Our target is a bacterial TonB-dependent receptor, or possibly one domain of it: MDTTDYELWLAINGLSKHPGKEEQYNQENNGAGITVANGNNRLSIGQYQNSINRLSQYVDYLRELDLGYIKPGLAGGVVTGYGDPQPYILPNVAIGNDNYRANIRYTPEVDGVTPETWMLNFEYRLK

We start from this minibinder: MEEEIKRAILYEYRRLMRIGTPEARRRAEFVKYQYRMAKIVLDGGSDEDLADLMDDVFYFLRQ

The predicted pose of the binder on its target:
Amino acid sequence: MDTTDYELWLAINGLSKHPGKEEQYNQENNGAGITVANGNNRLSIGQYQNSINRLSQYVDYLRELDLGYIKPGLAGGVVTGYGDPQPYILPNVAIGNDNYRANIRYTPEVDGVTPETWMLNFEYRLK
Amino acid sequence: MEEEIKRAILYEYRRLMRIGTPEARRRAEFVKYQYRMAKIVLDGGSDEDLADLMDDVFYFLRQ
């Protein structure tokens, strides 16, 4: 199982929106990541300044459906920076081509746990 | 191009370590995992090498 055929991507983090709560949260989530992709499977590690102005570091696996320029999927992973490490499973939609992507990710509101959040980052293919 | 990608990641690691704050060091430690991930793809490796990396990253994040 040779990884030389896998793709390597730079991830550029990021922006977020917290509908109805924009004054409470940092929405410029600057940082960077690396994604390794093989077909519809993407493995990412990265970091960014999160919504409470702390360092978040993450690892996730994204499985997508290839519908052409639009690719809906589910990402599962772990993120830090909100106290204890937080596991997640979140819907993701990628829009792009073989060299450039925008990823839109959604976290639903869960009372006492998370605010509703829309997240945007970009990826650029290196290999 | 492959060597330029690896050098850029190493440059970022060194930059963060020169800053030396606790946050910069934490970012730098994570850049080391990014470097390792890039090498597995650029220099060739296996799915097991990726899995080992992910285990190390998960362990790091739980601290």

Every structure and binding effect here is computed, not measured.

Per the model, our first substitution in the binder, p.Leu42Val, probably lowers affinity for the target. In the starting design, which serves as our reference, Leu42 sits on helix 2 and rests against the target's Leu8 and Lys127. Valine is a carbon shorter and only grazes them. Several other contacts shift too, but lost reach is a likely explanation. We keep the leucine.

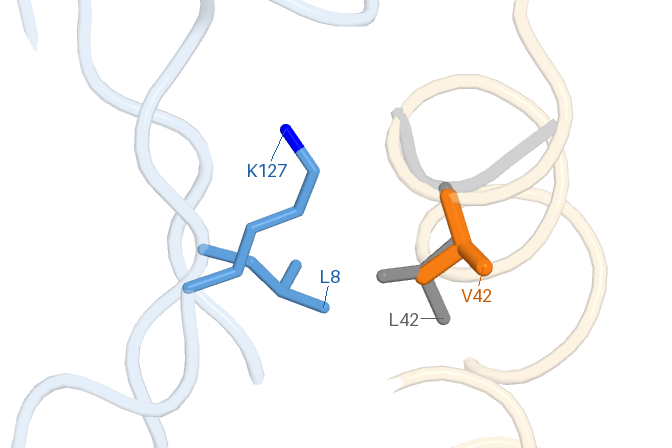
Here is p.Leu42Val, with the old side chain in gray, the new one in orange, and the target's Leu8 and Lys127 in blue. Each close-up shows one of several predicted models, with close polar atoms joined by dashes; the text goes by what most predictions agree on, which may be fewer bonds.

If we make p.Phe58Tyr, affinity will probably stay about where it is. On helix 3, Phe58 lies against the target's Val59 and Val78. Tyrosine, the same ring with a hydroxyl added, keeps Val78 and lets go of Val59, which suggests that this particular contact with Val59 matters little. The reference stands.

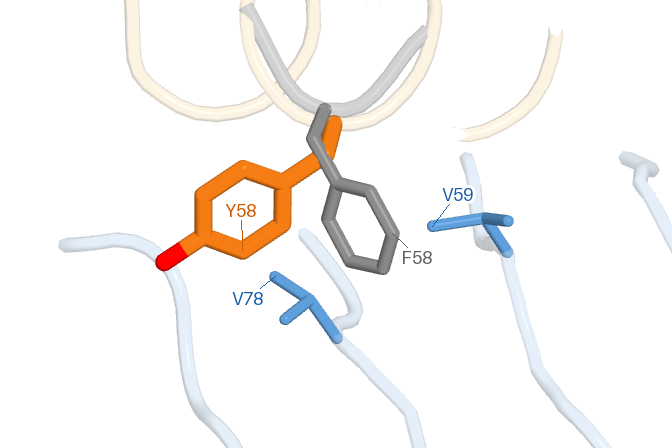
This is p.Phe58Tyr beside the target's Val59 and Val78.

Given p.Gln34Arg, the design is expected to fall far short of the reference in binding. Gln34, on helix 2, nestles against the target's Ile34 and Ile45 and hydrogen-bonds to the Ile45 backbone. With arginine, the model cannot place the binder reliably, so we have no new contacts to read. Plausibly, a long, charged side chain fits badly where a neutral amide meets backbone among hydrophobic neighbours. Glutamine stays.

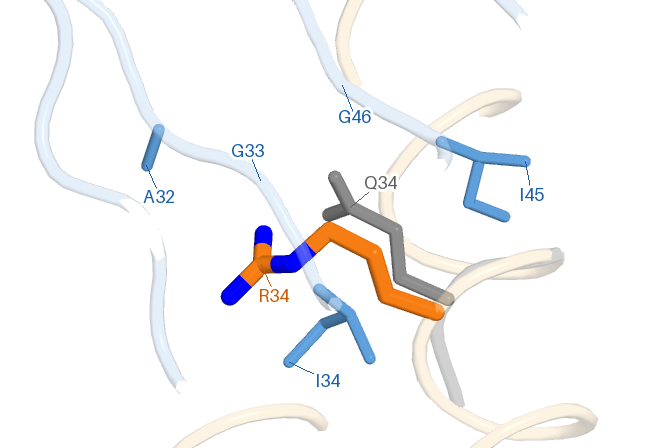
The p.Gln34Arg design is laid onto the earlier pose, near the target's Ile34, Ile45 and Gly46.

Our note on p.Leu61Pro is that it makes predicted binding much weaker. Leu61, near the end of helix 3, fits against the target's Gln57, Tyr58, Val59 and Thr80. The proline design has no trustworthy pose. Proline lacks both leucine's reach and the backbone NH that a helix uses for hydrogen bonding, so it may disturb packing and helix together. We set it aside.

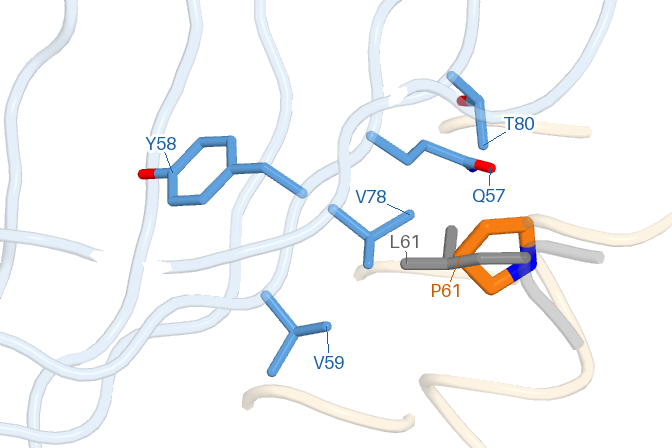
We see p.Leu61Pro with the target's Gln57, Tyr58, Val59, Val78 and Thr80.

Next comes p.Gln34Asn: a large predicted regression from the reference. Asparagine retains the amide on a side chain one methylene shorter, yet the binder's placement becomes uncertain. My inference is that the amide needs glutamine's length to reach the backbone of the target's Ile45 while touching the nearby isoleucine side chains. The reference is unchanged.

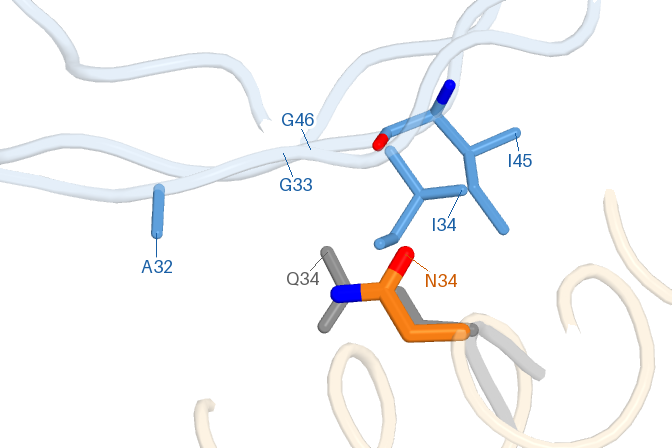
The p.Gln34Asn design is superimposed on the earlier pose, beside the target's Ile34, Ile45 and Gly46.

According to the model, p.Ala38Val probably boosts affinity. Ala38, on helix 2, touches the target's Leu8; valine keeps that contact and also reaches the target's Ile34, so its extra methyl groups seem to fill hydrophobic space. Elsewhere, the binder's Gln34 gains a hydrogen bond to target Gln47, and its Leu53 meets target Ile45, while its Glu23 and Arg26 give up their contacts. This design becomes the reference, and Val38 goes forward.

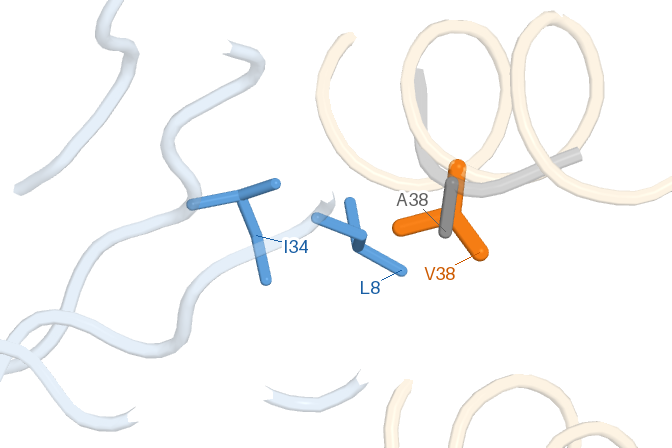
Here p.Ala38Val appears with the target's Leu8 and Ile34.

In the event of p.Gln34Lys together with p.Leu61Ala, affinity will probably drop sharply. In the reference, Gln34 hydrogen-bonds to the target's Ile45 backbone and Gln47, while Leu61 covers a target patch that now includes Val78. The new design yields no dependable pose. Lysine cannot reproduce an amide's hydrogen bonding, and alanine offers little packing surface, but we cannot divide the blame between them. Neither is kept.

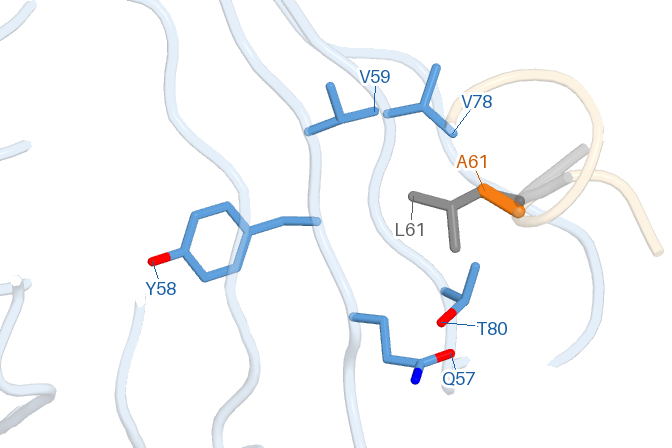
This view shows p.Leu61Ala with the target's Gln57, Tyr58, Val59, Val78 and Thr80.

With p.Gly44Glu, we expect binding to fall well below that of the reference. Gly44, in the loop between helices 2 and 3, only brushes the target's Thr3 and Thr4, and glutamate does little more, also skimming target Asp2. Other contacts change modestly, and none clearly explains so large a loss. Perhaps the turn needs glycine's flexibility, or the new charge sits poorly near Asp2. We retain glycine.

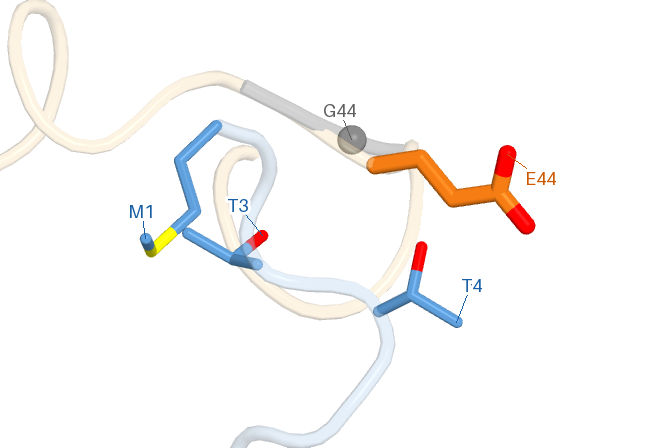
Here is p.Gly44Glu near the target's Met1, Thr3 and Thr4.

The annotation for p.Phe30His is that it makes the design bind far worse in the model. Phe30, on helix 2, spreads its ring over the target's Ile45, Gly46, Gln47 and Gln57. Histidine turns up somewhere else, against the target's Tyr88 and hydrogen-bonded to the backbone of its Ile89, and the binder's Gln34 loses its hydrogen bonds. The smaller, more polar ring apparently fails to hold the original pose. Phenylalanine remains.

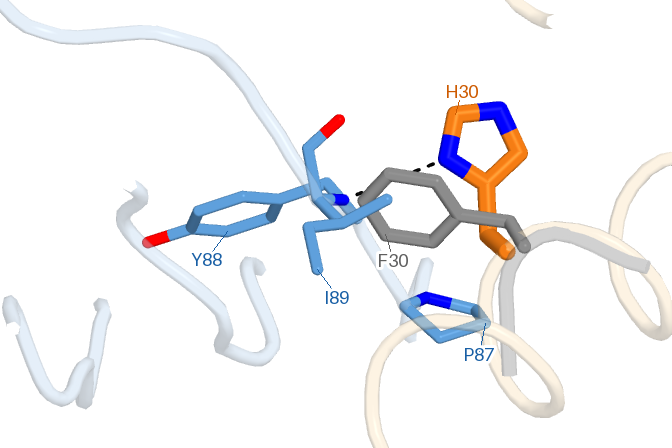
For p.Phe30His, the old binder is laid onto the new pose, by the target's Pro87, Tyr88 and Ile89.

Now p.Ile5Leu with p.Met54Ala: a predicted improvement on the reference. On helix 1, Leu5 touches the target's Leu126 just as isoleucine does. On helix 3, Met54 spans the target's Leu43, Ile45 and Val59, whereas alanine retains only Leu43. Meanwhile, the binder's Gln34 picks up target Ile34, and its Met37 picks up target Thr35. Removing bulk may let helix 2 settle more snugly, but neither substitution is tested alone, so the credit belongs to the pair. Both join Val38 in the new reference.

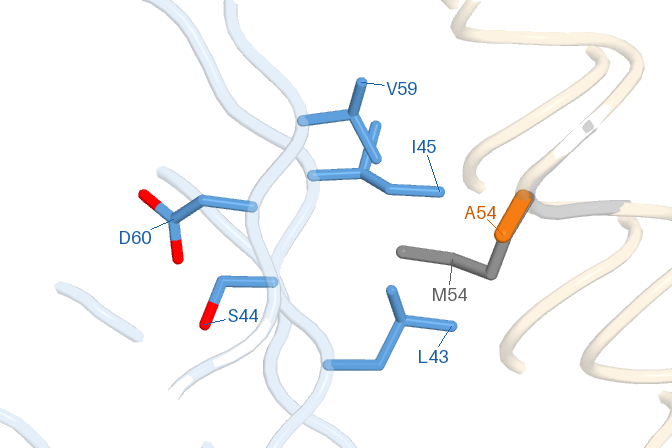
We see p.Met54Ala with the target's Leu43, Ile45 and Val59.

Per the model, p.Val41Ala probably leaves affinity much the same. Val41, late in helix 2, contacts the target's Val36 and Lys127. Alanine keeps Val36, meets target Leu8 and has a backbone hydrogen bond with Lys127. Nearby, the binder's Ile40 trades target Thr3 for Tyr6, and the binder's loop gains hydrogen bonds. Gains and losses seem to cancel, and we stay with valine.

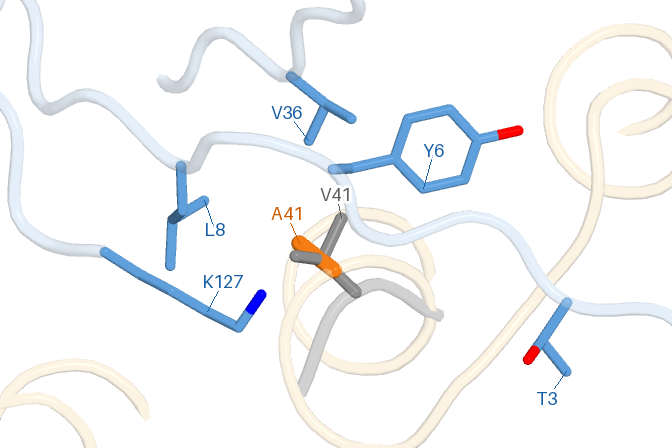
This is p.Val41Ala among the target's Thr3, Tyr6, Leu8, Val36 and Lys127.

If we combine p.Gln34Ser and p.Arg62Phe, affinity will probably decrease. Serine hardly reaches the target's Ile34 and Ile45 and loses glutamine's hydrogen bonds. At the end of helix 3, phenylalanine settles against the target's Val78 and Pro85, which arginine only skims. That new packing may partly offset a loss at binder position 34, though nothing here separates the effects. We carry neither forward.

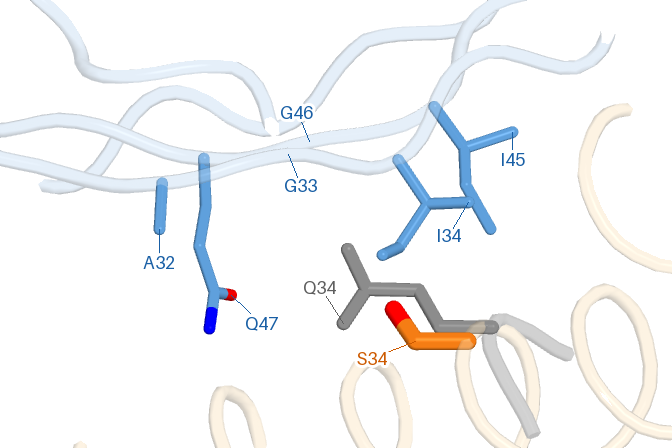
Here p.Gln34Ser appears with the target's Ile34, Ile45, Gly46 and Gln47.

Given p.Met37Leu, the design is expected to roughly equal the reference in binding. Met37, on helix 2, lies across the target's strands, from Ile34 to Val36 and from Leu43 to Ile45. Leucine keeps only Ile34, Val36 and Ile45 of that surface, so these hydrophobic contacts may supply most of what the position offers. Methionine stays in the reference.

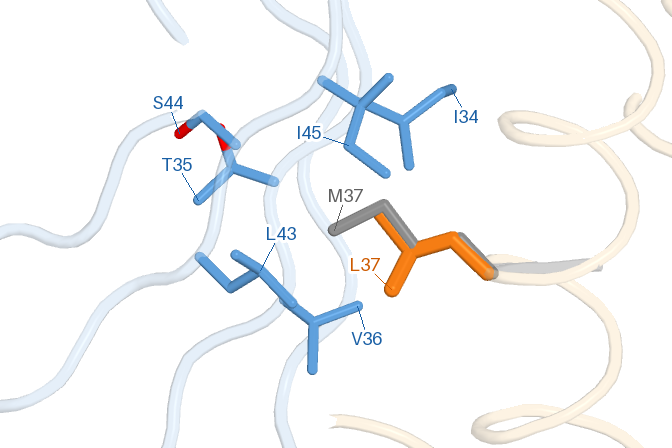
This view shows p.Met37Leu with the target's Ile34 to Val36 and Leu43 to Ile45.

Our note on p.Leu61Met is that it makes predicted binding weaker. Methionine still touches the target's Tyr58, Val59, Val78 and Thr80, but exchanges Gln57 for Val79, and the binder's Gln34 slips off target Ile34. Hydrophobic character alone seems insufficient: leucine's branched shape may fit better than a flexible, unbranched chain. We keep Leu61.

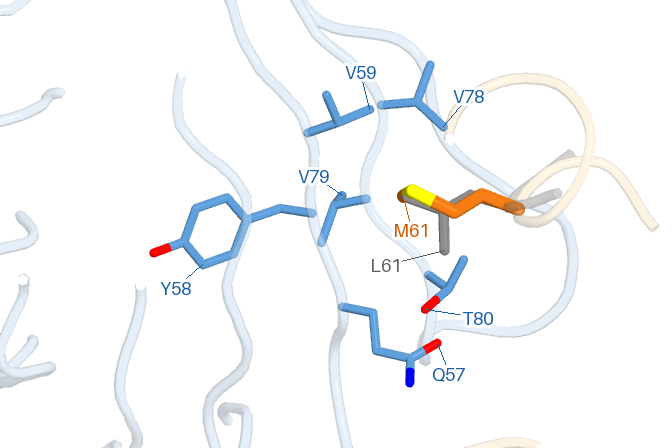
Here is p.Leu61Met with the target's Gln57 to Val59 and Val78 to Thr80.

Then p.Ile40Leu: essentially no predicted change from the reference. Ile40, on helix 2, leans on the target's Thr3 and also has a backbone hydrogen bond with it. Leucine loses the packing but preserves the bond, which suggests that the exact side-chain shape is secondary here. The reference keeps isoleucine.

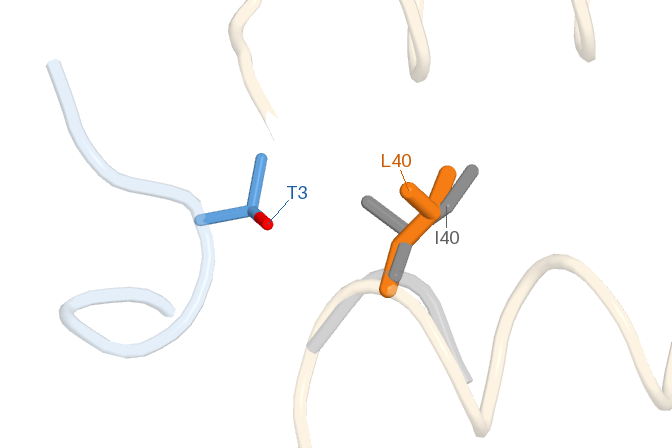
We see p.Ile40Leu next to the target's Thr3.

According to the model, p.Leu61Val probably lowers affinity a great deal. Valine holds on to the target's Val78 and Thr80 but no longer reaches its Gln57, Tyr58 and Val59. It seems too short to bridge the patch, and its branching next to the backbone is also less favorable in a helix. Leucine stays.

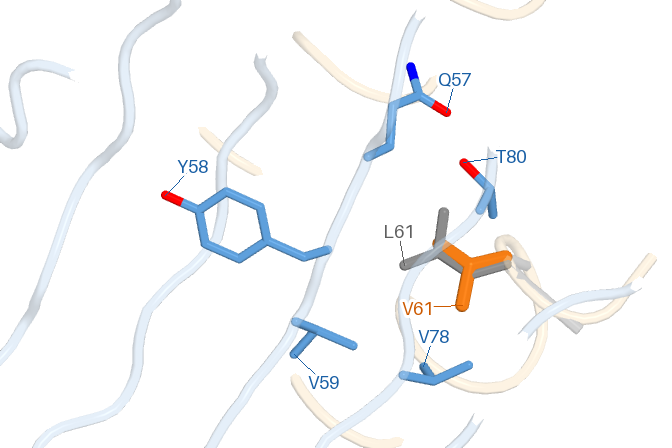
This is p.Leu61Val with the target's Gln57, Tyr58, Val59, Val78 and Thr80.

The best design overall therefore carries p.Ile5Leu, p.Ala38Val and p.Met54Ala. It is predicted to bind far better than the starting design, and its interface is modelled with confidence.

Here is its sequence: MEEELKRAILYEYRRLMRIGTPEARRRAEFVKYQYRMVKIVLDGGSDEDLADLADDVFYFLRQ

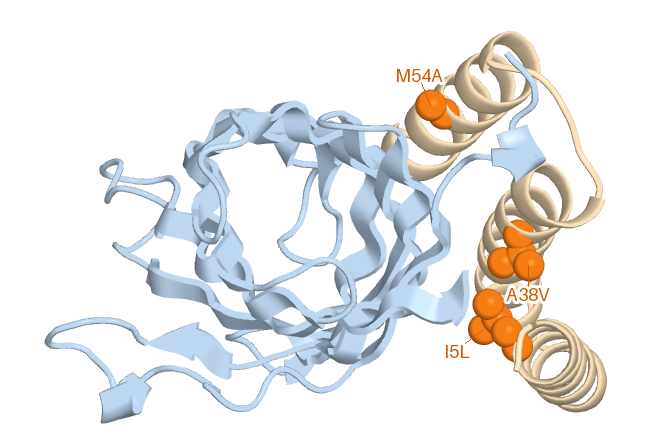
The whole final complex shows the target in pale blue and the binder in pale orange, with the side chains changed by p.Ile5Leu, p.Ala38Val and p.Met54Ala as orange spheres.

So what does this target want? The predictions favor binder helices 2 and 3 lying across its largely hydrophobic strands, anchored at binder positions 30, 34 and 61. They favor phenylalanine at 30, over the target's Ile45 to Gln47; glutamine at 34, hydrogen-bonding to the target's Ile45 backbone and Gln47; and leucine at 61, bridging from the target's Gln57 to its Val78 and Thr80.

Around those binder anchors, they prefer valine to alanine at 38, leucine to valine at 42, and glycine to glutamate at 44, along with Leu5 and Ala54 as a pair. Positions 37, 40, 41 and 58 tolerate the conservative substitutions tried. For predicted affinity, the things to avoid are histidine at 30, a charged or shortened side chain at 34, and proline, a smaller residue or even methionine at 61.